Q: The target is a DUF3598 domain-containing protein from Oscillatoriales: MSETAQLTNFKVFPKHTGVWEGDWTILDADCKETLRFTAVLTQKIVDNEWRQTNVQTYANGKSETQNFVGHVVGEGQVQIESPDSVFANYKTLATEVGDNLIIFQIWDKATGILRAVETINLVSSDRRIRTTQSLTEDGKLRGVMVIVEHKIE

The starting minibinder is: SVMYLNREEVAEYFLELAATADRLEARIANGEELTEEEKRELDKAEMLAFFLGKSGYSVKTAENEVKASQ

This is the structural model for those sequences.
């Protein structure tokens, strides 16, 4: 009947569309805070694709708008790609769990080894928390990132 | 210690990390053994470049950000 699920009908992904601003905190393997910065991300659904873009305006007036694209691969499941970044060497899967959670898994393409797991929790309609554990090839903690975001559009 | 970076500083740092990871990975691919200090440097560079890449940085966007700031 329908061979491609419509992303606009997903339980969680549509709730994440909009413009998000937040604090990104990186912790090392001993869970000590190492780096903090802020970022602004735009997420939208276009032609049944998930698109995450940054609008960067440079001094010369040029803009860049696209970094990640997600493709529906099943009910509540999206594969996210970023071919021009470090993610070109990874296979990913984002899976909805219930009404407020996305689990995002990242494997090395060549080895099939799991290298990171992110939980994306929609705390309210305009607040979310994302946490990522990065792993060594033998499965030990390499680092943690915590992102606390609020929707500004 | 904790570093607070603005957008331009994040872009510059991303480029440094990506270059470091590429250099050390190329040496491994050529059969070289890294020292323990170099292994820790690679691990940190890969971790940070991976996490900064999640914020939307690529080599292209980071280079454009740095060039626009000059």
């Amino acid at each position: 009947m329908s061979e491609t699920a419509q992303l606009t009908n997903f339980k969680v992904f549509p709730k994440h569309t909009g413009v998000w601003e937040g604090d990104w905190t990186i912790l090392d393997a001993d869970c000590k805070e190492t780096l903090r910065f802020t970022a602004v991300l735009t997420q939208k659904i276009v032609d049944n694709e998930w698109r995450q873009t940054n609008v960067q305006t440079y001094a010369n007036g040029k803009s860049e708008t696209q970094n990640f694209v997600g493709h529906v691969v099943g009910e509540g499941q999206v594969q996210i790609e970023s071919p021009d970044s470090v993610f070109a060497n990874y296979k990913t899967l984002a899976t909805e769990v219930g009404d407020n959670l996305i689990i995002f898994q990242i494997w090395d393409k060549a080895t099939g080894i799991l290298r990171a797991v992110e939980t994306i929790n929609l705390v309210s309609s305009d607040r979310r928390i994302r946490t990522t554990q990065s792993l060594t090839e033998d499965g030990k903690l390499r680092g943690v990132m915590v992102i606390v975001e609020h929707k500004i559009e | 210690s904790v570093m607070y970076l603005n957008r331009e500083e994040v872009a510059e740092y991303f480029l440094e990390l990506a270059a470091t990871a590429d250099r050390l990975e190329a040496r491994i691919a050529n059969g070289e053994e890294l020292t323990e200090e170099e292994k820790r440097e690679l691990d940190k560079a890969e971790m940070l470049a991976f996490f900064l890449g999640k914020s939307g940085y690529s080599v292209k966007t980071a280079e454009n950000e740095v060039k626009a700031s000059q």

A: Every structure and outcome here is a computed prediction, not a laboratory measurement.

Q: What do E46Y and S58K do to the binder?

A: Binder E46 only grazes target R142, as S58 does target D84. The pair is predicted to bind worse, so the start remains the working design. The variant has no reliable pose to explain why.

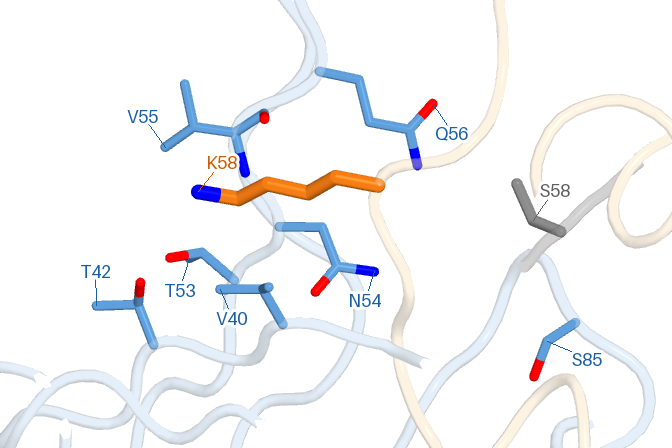
S58K overlaid on the earlier pose near target N54, Q56 and S85, with the old side chain gray, the new orange and target residues blue. The close-ups each come from a single predicted structure, whose polar contacts are dashed; a bond that most other predictions lack is treated as absent in the text.

Q: What about D43K?

A: D43, in the binder's second helix, rests against target R142. Predicted affinity hardly moves, and the change is dropped. Lysine finds no steady partner, suggesting that the contact matters little in this design.

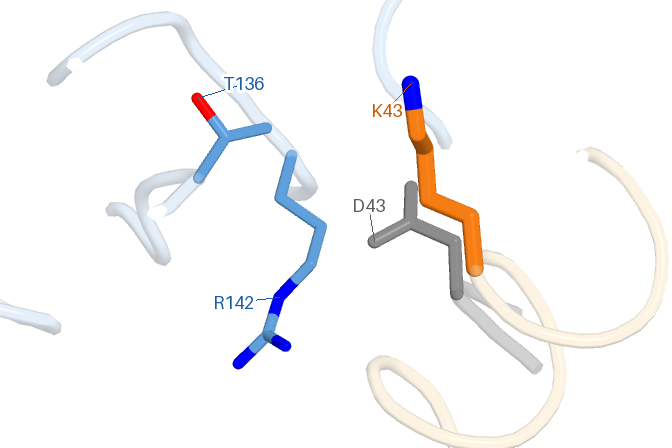
D43K beside target T136 and R142.

Q: And M47R, a turn along that helix?

A: M47 lies against target R142 and G143. The change is predicted to be harmless, but is not kept. Arginine retains only the R142 contact, and two binder hydrogen bonds elsewhere disappear without evident cost.

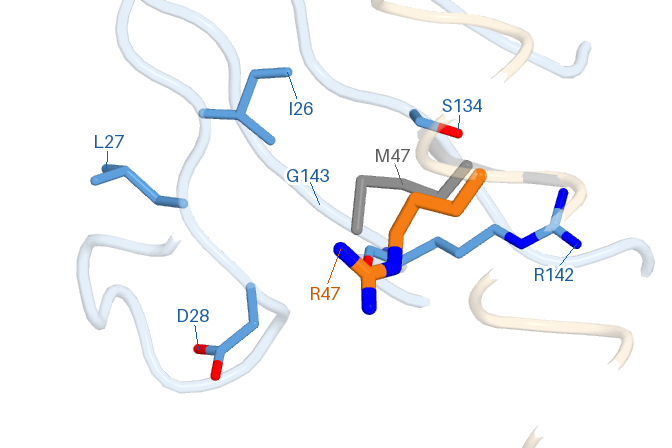
M47R near target I26, R142 and G143.

Q: How does N64Q fare?

A: N64, in the binder's third helix, touches target Y58 and hydrogen-bonds to target E64. The modelled interaction is about as strong, so asparagine stays. Glutamine bonds to Y58 instead, plausibly an even trade.

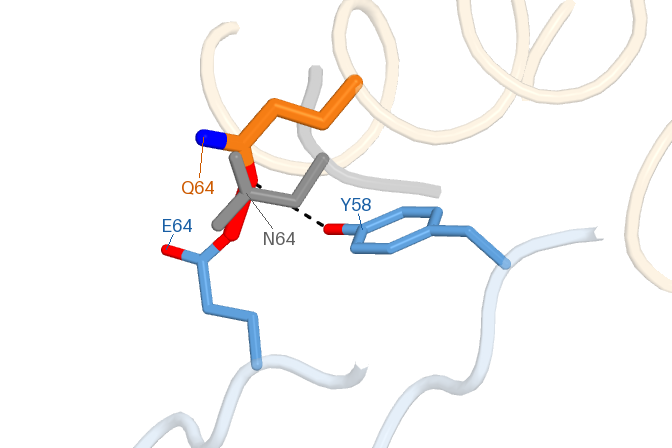
N64Q with target Y58 and E64.

Q: What happens next door with E65I?

A: Binder E65 leans on target Y58. Predicted affinity increases, and E65I enters the working design. Isoleucine touches both target Y58 and Q56, while binder G56 gains a backbone hydrogen bond to target Q66. A nonpolar side chain probably suits the tyrosine ring better than a charged one.

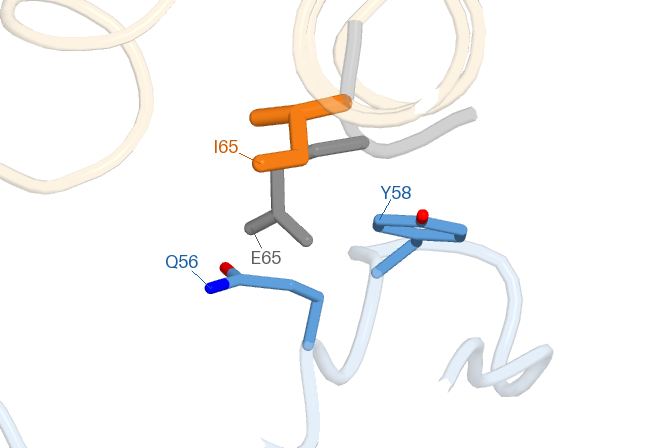
E65I with target Q56 and Y58.

Q: What about Y4H with F51Y?

A: Y4, on the binder's strand, touches target R36. F51, in its second helix, nestles among target I26, T132, S134, G143, V144 and M145. The pair is expected to hurt and is set aside. Histidine keeps the R36 contact, and tyrosine adds hydrogen bonds to target S134 and G143. These may not repay the cost of burying a hydroxyl, though either change could be responsible.

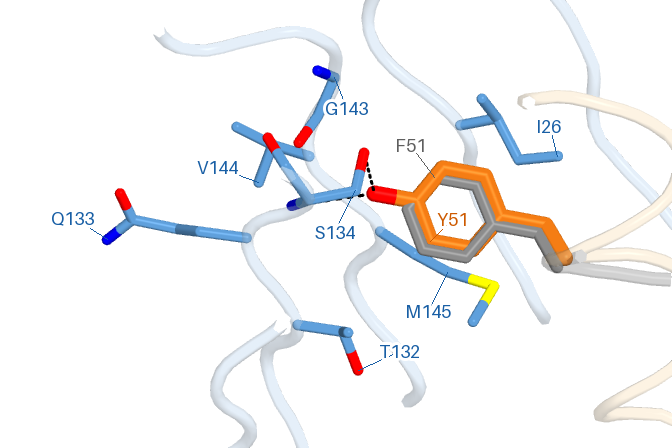
F51Y among target I26, S134, G143 and M145.

Q: And L52I with K54F?

A: Binder L52 touches target F37. Binder K54 contacts target F87 and M145 and forms a salt bridge with E118, close to the target's like-charged R130. Predicted binding is similar, and neither is kept. Isoleucine adds target L35, while phenylalanine adds target W24, I106 and T132, so extra packing may offset the lost bridge.

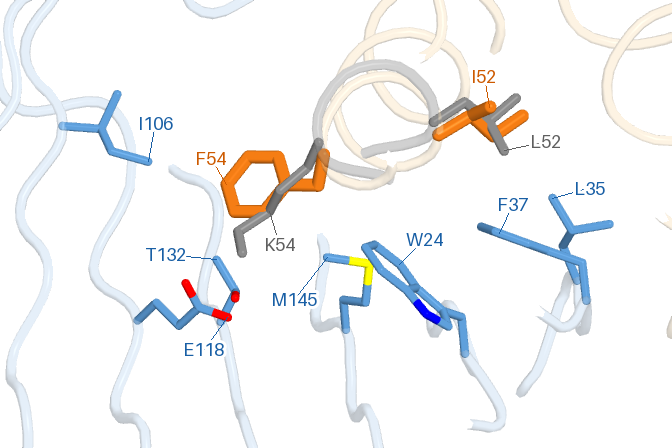
K54F and L52I near target W24, L35, F37 and E118.

Q: What does F51D do?

A: It replaces the ring lying between target I26 and the G143 to M145 stretch. Predicted affinity is roughly unchanged, and phenylalanine stays. Aspartate touches only target M145. Binder D43 gains a salt bridge to target R115 and a backbone hydrogen bond to R142, which might compensate, but the contacts do not fully explain this tolerance.

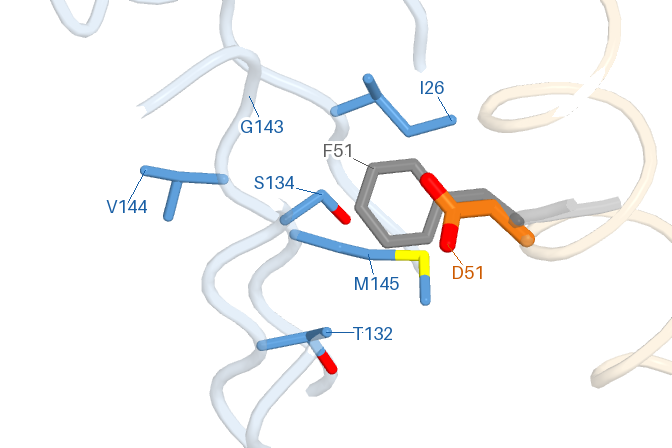
F51D among target I26, T132 and M145.

Q: How about D43W?

A: In the working design, D43 forms a salt bridge with target R142. The change is expected to make little difference and is not adopted. Tryptophan lies against target T136 and R142, perhaps substituting surface contact for charge pairing.

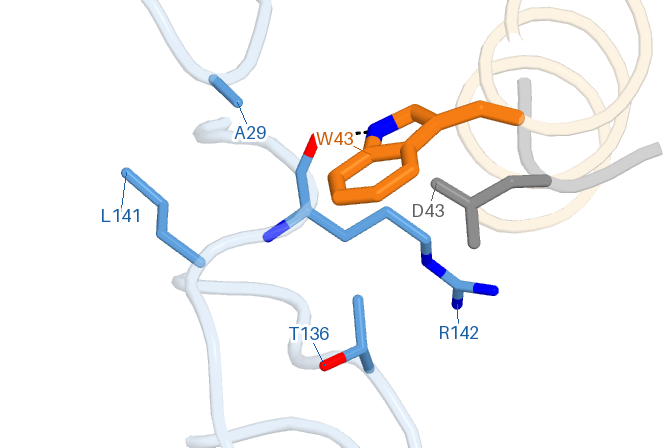
D43W beside target T136 and R142.

Q: And L5F with Y57A?

A: Binder L5 touches target L35 and pairs backbones with R36, while binder Y57 has a backbone hydrogen bond to target Q66. The modelled interaction holds level, so neither is retained. Alanine has no steady contact, but phenylalanine preserves both of leucine's, plausibly because strand pairing relies on the main chain.

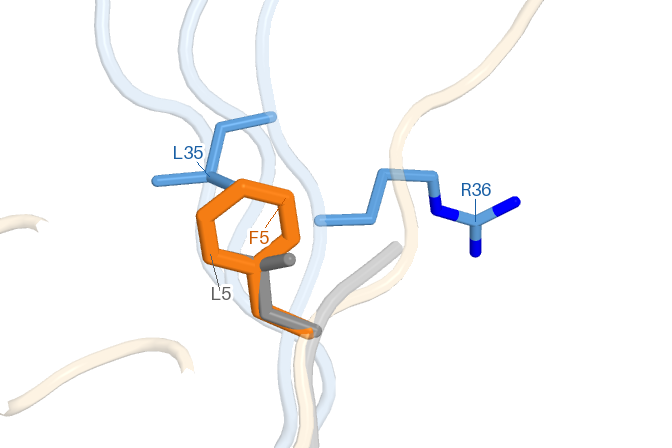
L5F with target L35 and R36.

Q: What comes of A49V with K54V?

A: Binder A49 scarcely reaches target V86, and K54 meets target F87, M145 and E118. Together they are predicted to be harmless, without earning a place. V49 remains marginal, while V54 loses the salt bridge and adds target W24. Nonpolar contact again seems an adequate substitute.

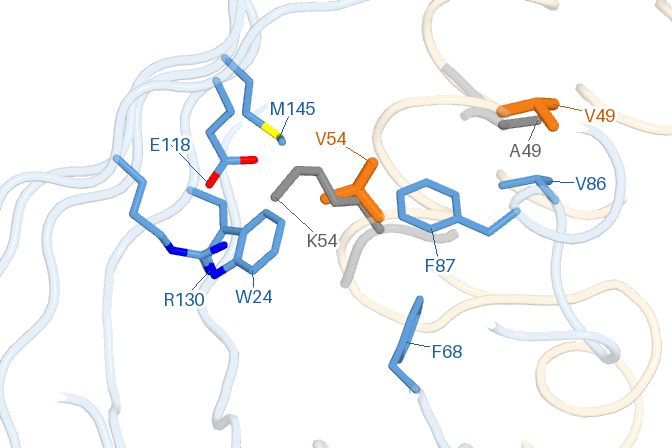
K54V and A49V near target W24, V86, F87 and M145.

Q: What about F51I?

A: The binder's ring spans target I26, T132, S134 and G143 to M145. Predicted affinity decreases, so F51 stays. Isoleucine reaches only I26 and M145. Lost packing cannot be the whole reason, since aspartate lost more without a penalty.

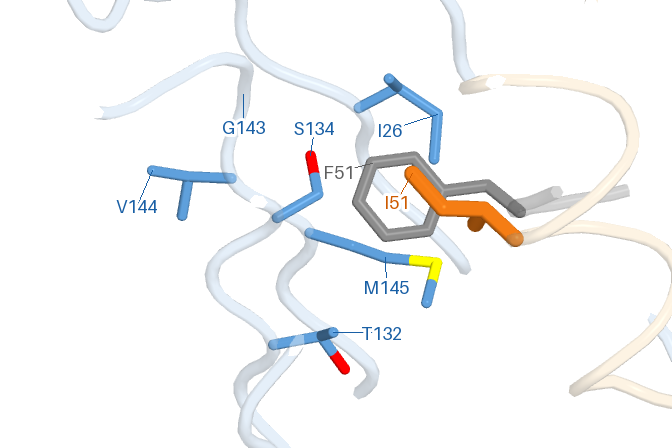
F51I among target I26, S134 and M145.

Q: And F51L with L52Q?

A: Binder F51 occupies that same patch, and L52 rests on target F37. This variant is predicted to bind far worse and is discarded. Its pose is too uncertain to assign contacts. Disturbing adjacent nonpolar residues may be too much, but their effects cannot be separated.

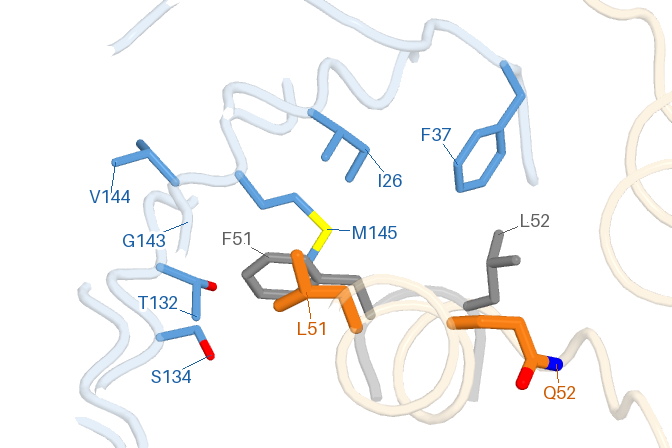
F51L and L52Q with target I26, F37 and M145.

Q: How do F50M and N64R fare?

A: Binder F50 touches target F87, Y90, I106 and A116, while N64 contacts target Y58 and hydrogen-bonds to E64. The modelled interaction gets stronger, and both join the working design. Methionine keeps the same nonpolar partners, and arginine forms a salt bridge with target E64. Flexible packing, charge pairing or both could account for the gain.

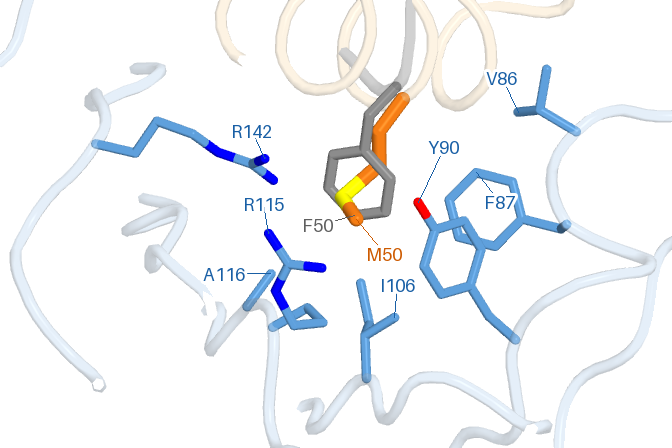
F50M among target F87, Y90, I106 and A116.

Q: What about V10K with S55H?

A: V10, in the binder's first helix, touches target F37. Binder S55 sits against target W24 and F37, with a backbone hydrogen bond to N54. Predicted affinity decreases sharply, and both are dropped. Histidine keeps serine's contacts and lysine bonds to target Q56, but binder L5 loses its backbone pairing with target R36. Added bulk or charge around F37 may disturb the neighbouring strand.

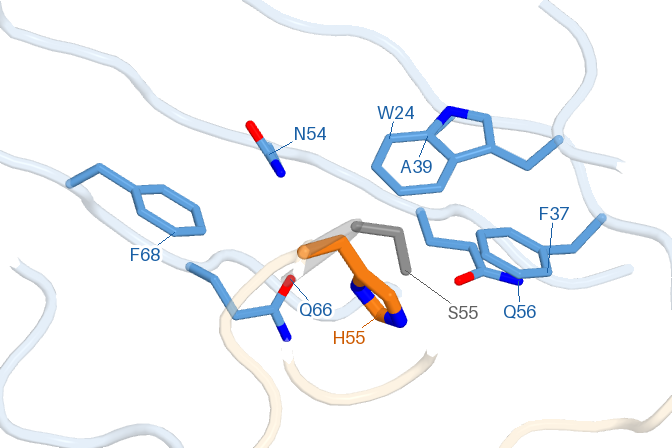
S55H near target W24, F37 and N54.

Q: And D43H with L52F?

A: Binder D43 pairs with the charge of target R142, and L52 contacts target F37. The combination is expected to hurt badly and is not kept. No dependable pose emerges, so crowding at F37 and loss of the salt bridge are only possibilities.

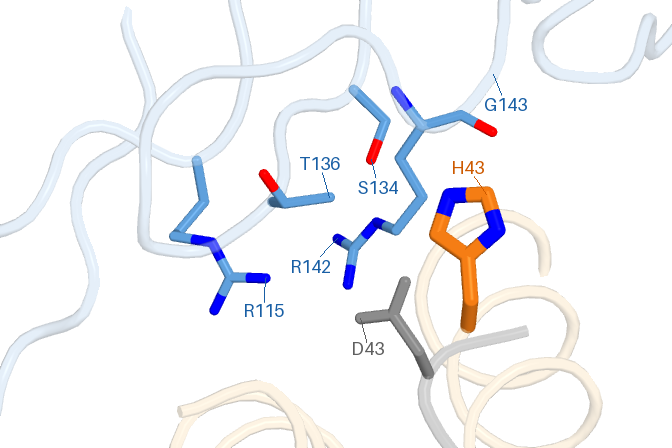
D43H overlaid on the earlier pose near target R115 and R142.

Q: What does S55A do?

A: The binder's serine lies against the rings of target W24 and F37. With alanine, the design is predicted to bind far better, and the change is carried forward. The contacts are the same, including the backbone bond to target N54. Removing a hydroxyl probably avoids the cost of taking it from water into aromatic surroundings.

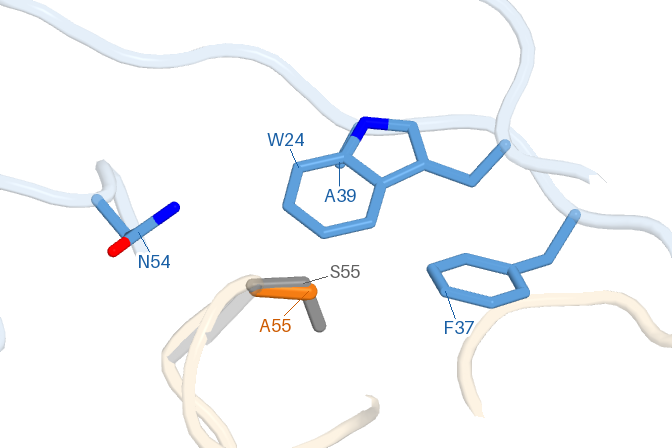
S55A with target W24, F37, A39 and N54.

Q: How about D43L?

A: Binder D43 now forms salt bridges with target R115 and R142, plus a backbone hydrogen bond to R142. The modelled interaction gets weaker, so aspartate stays. Leucine merely rests against R142. The charge may matter more now that it also engages R115, which it did not when lysine and tryptophan were tolerated.

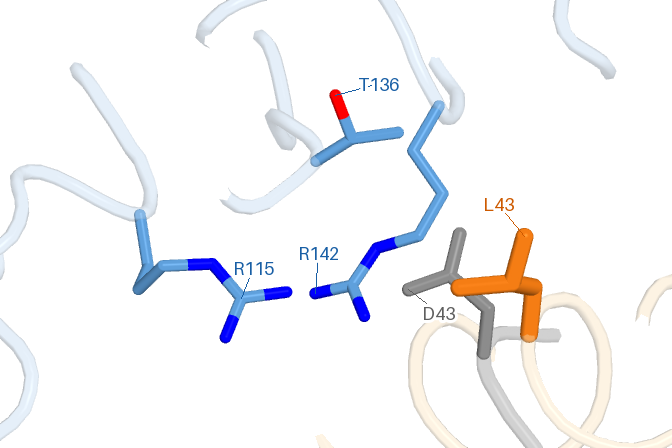
D43L beside target R115, T136 and R142.

Q: And T61Y with I65L?

A: Binder T61 only brushes target Y58, E64 and Q66, while I65 touches target Q56 and Y58. Predicted affinity stays about level, and neither is adopted. Tyrosine hydrogen-bonds to Q56 and contacts Q66, whereas leucine keeps only Y58, so gain and loss may cancel.

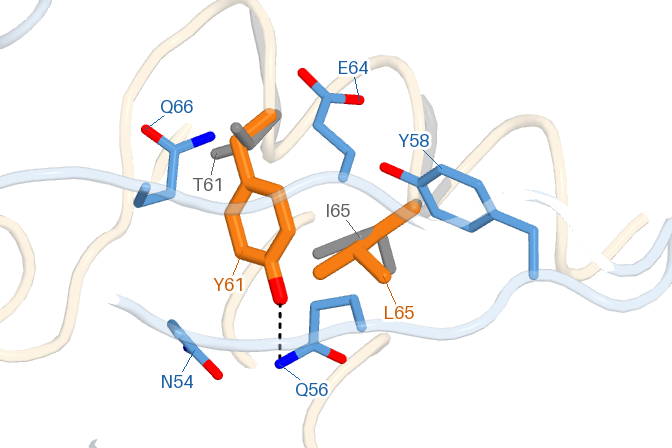
T61Y and I65L near target Q56, Y58 and Q66.

Q: Which design ranks highest overall?

A: The one carrying F50M, S55A, N64R and I at position 65 from E65I, which is predicted to bind far better than the start, with a confidently modelled interface: SVMYLNREEVAEYFLELAATADRLEARIANGEELTEEEKRELDKAEMLAMFLGKAGYSVKTAERIVKASQ

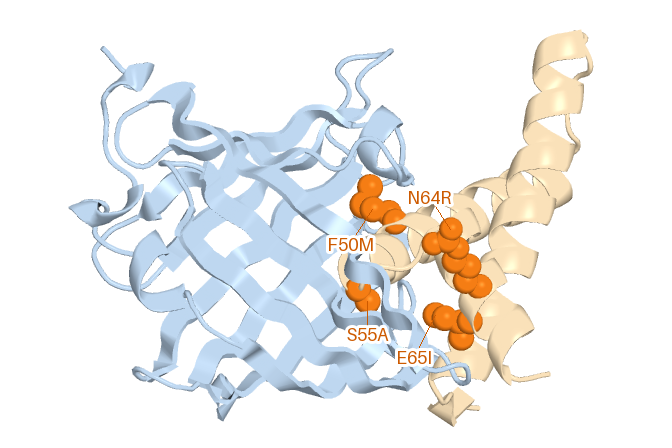
The final complex, with the target pale blue, the binder pale orange and side chains that differ from the start as orange spheres.

Q: What does this target want from a binder?

A: The predictions favor a largely nonpolar helix laid across the target's strands, with binder M3 and L5 pairing backbones with target T34 and R36. On that helix, they favor small, nonpolar alanine at 55 against target W24 and F37, leucine at 52, phenylalanine at 51 and a nonpolar residue such as methionine at 50. Binder position 54 appears to accept either a salt bridge or nonpolar packing.

Around this core, the preferred design places aspartate at 43 by target R115 and R142, isoleucine at 65 on target Y58, and arginine at 64 by target E64, though arginine's predicted benefit appears only together with F50M.

The predictions argue against F51I, and against D43L once both target arginines are engaged. The largest predicted losses come with glutamine or phenylalanine at binder 52, or lysine at 10 with histidine at 55. All arise in paired changes, but together they suggest avoiding extra bulk or polarity around target F37.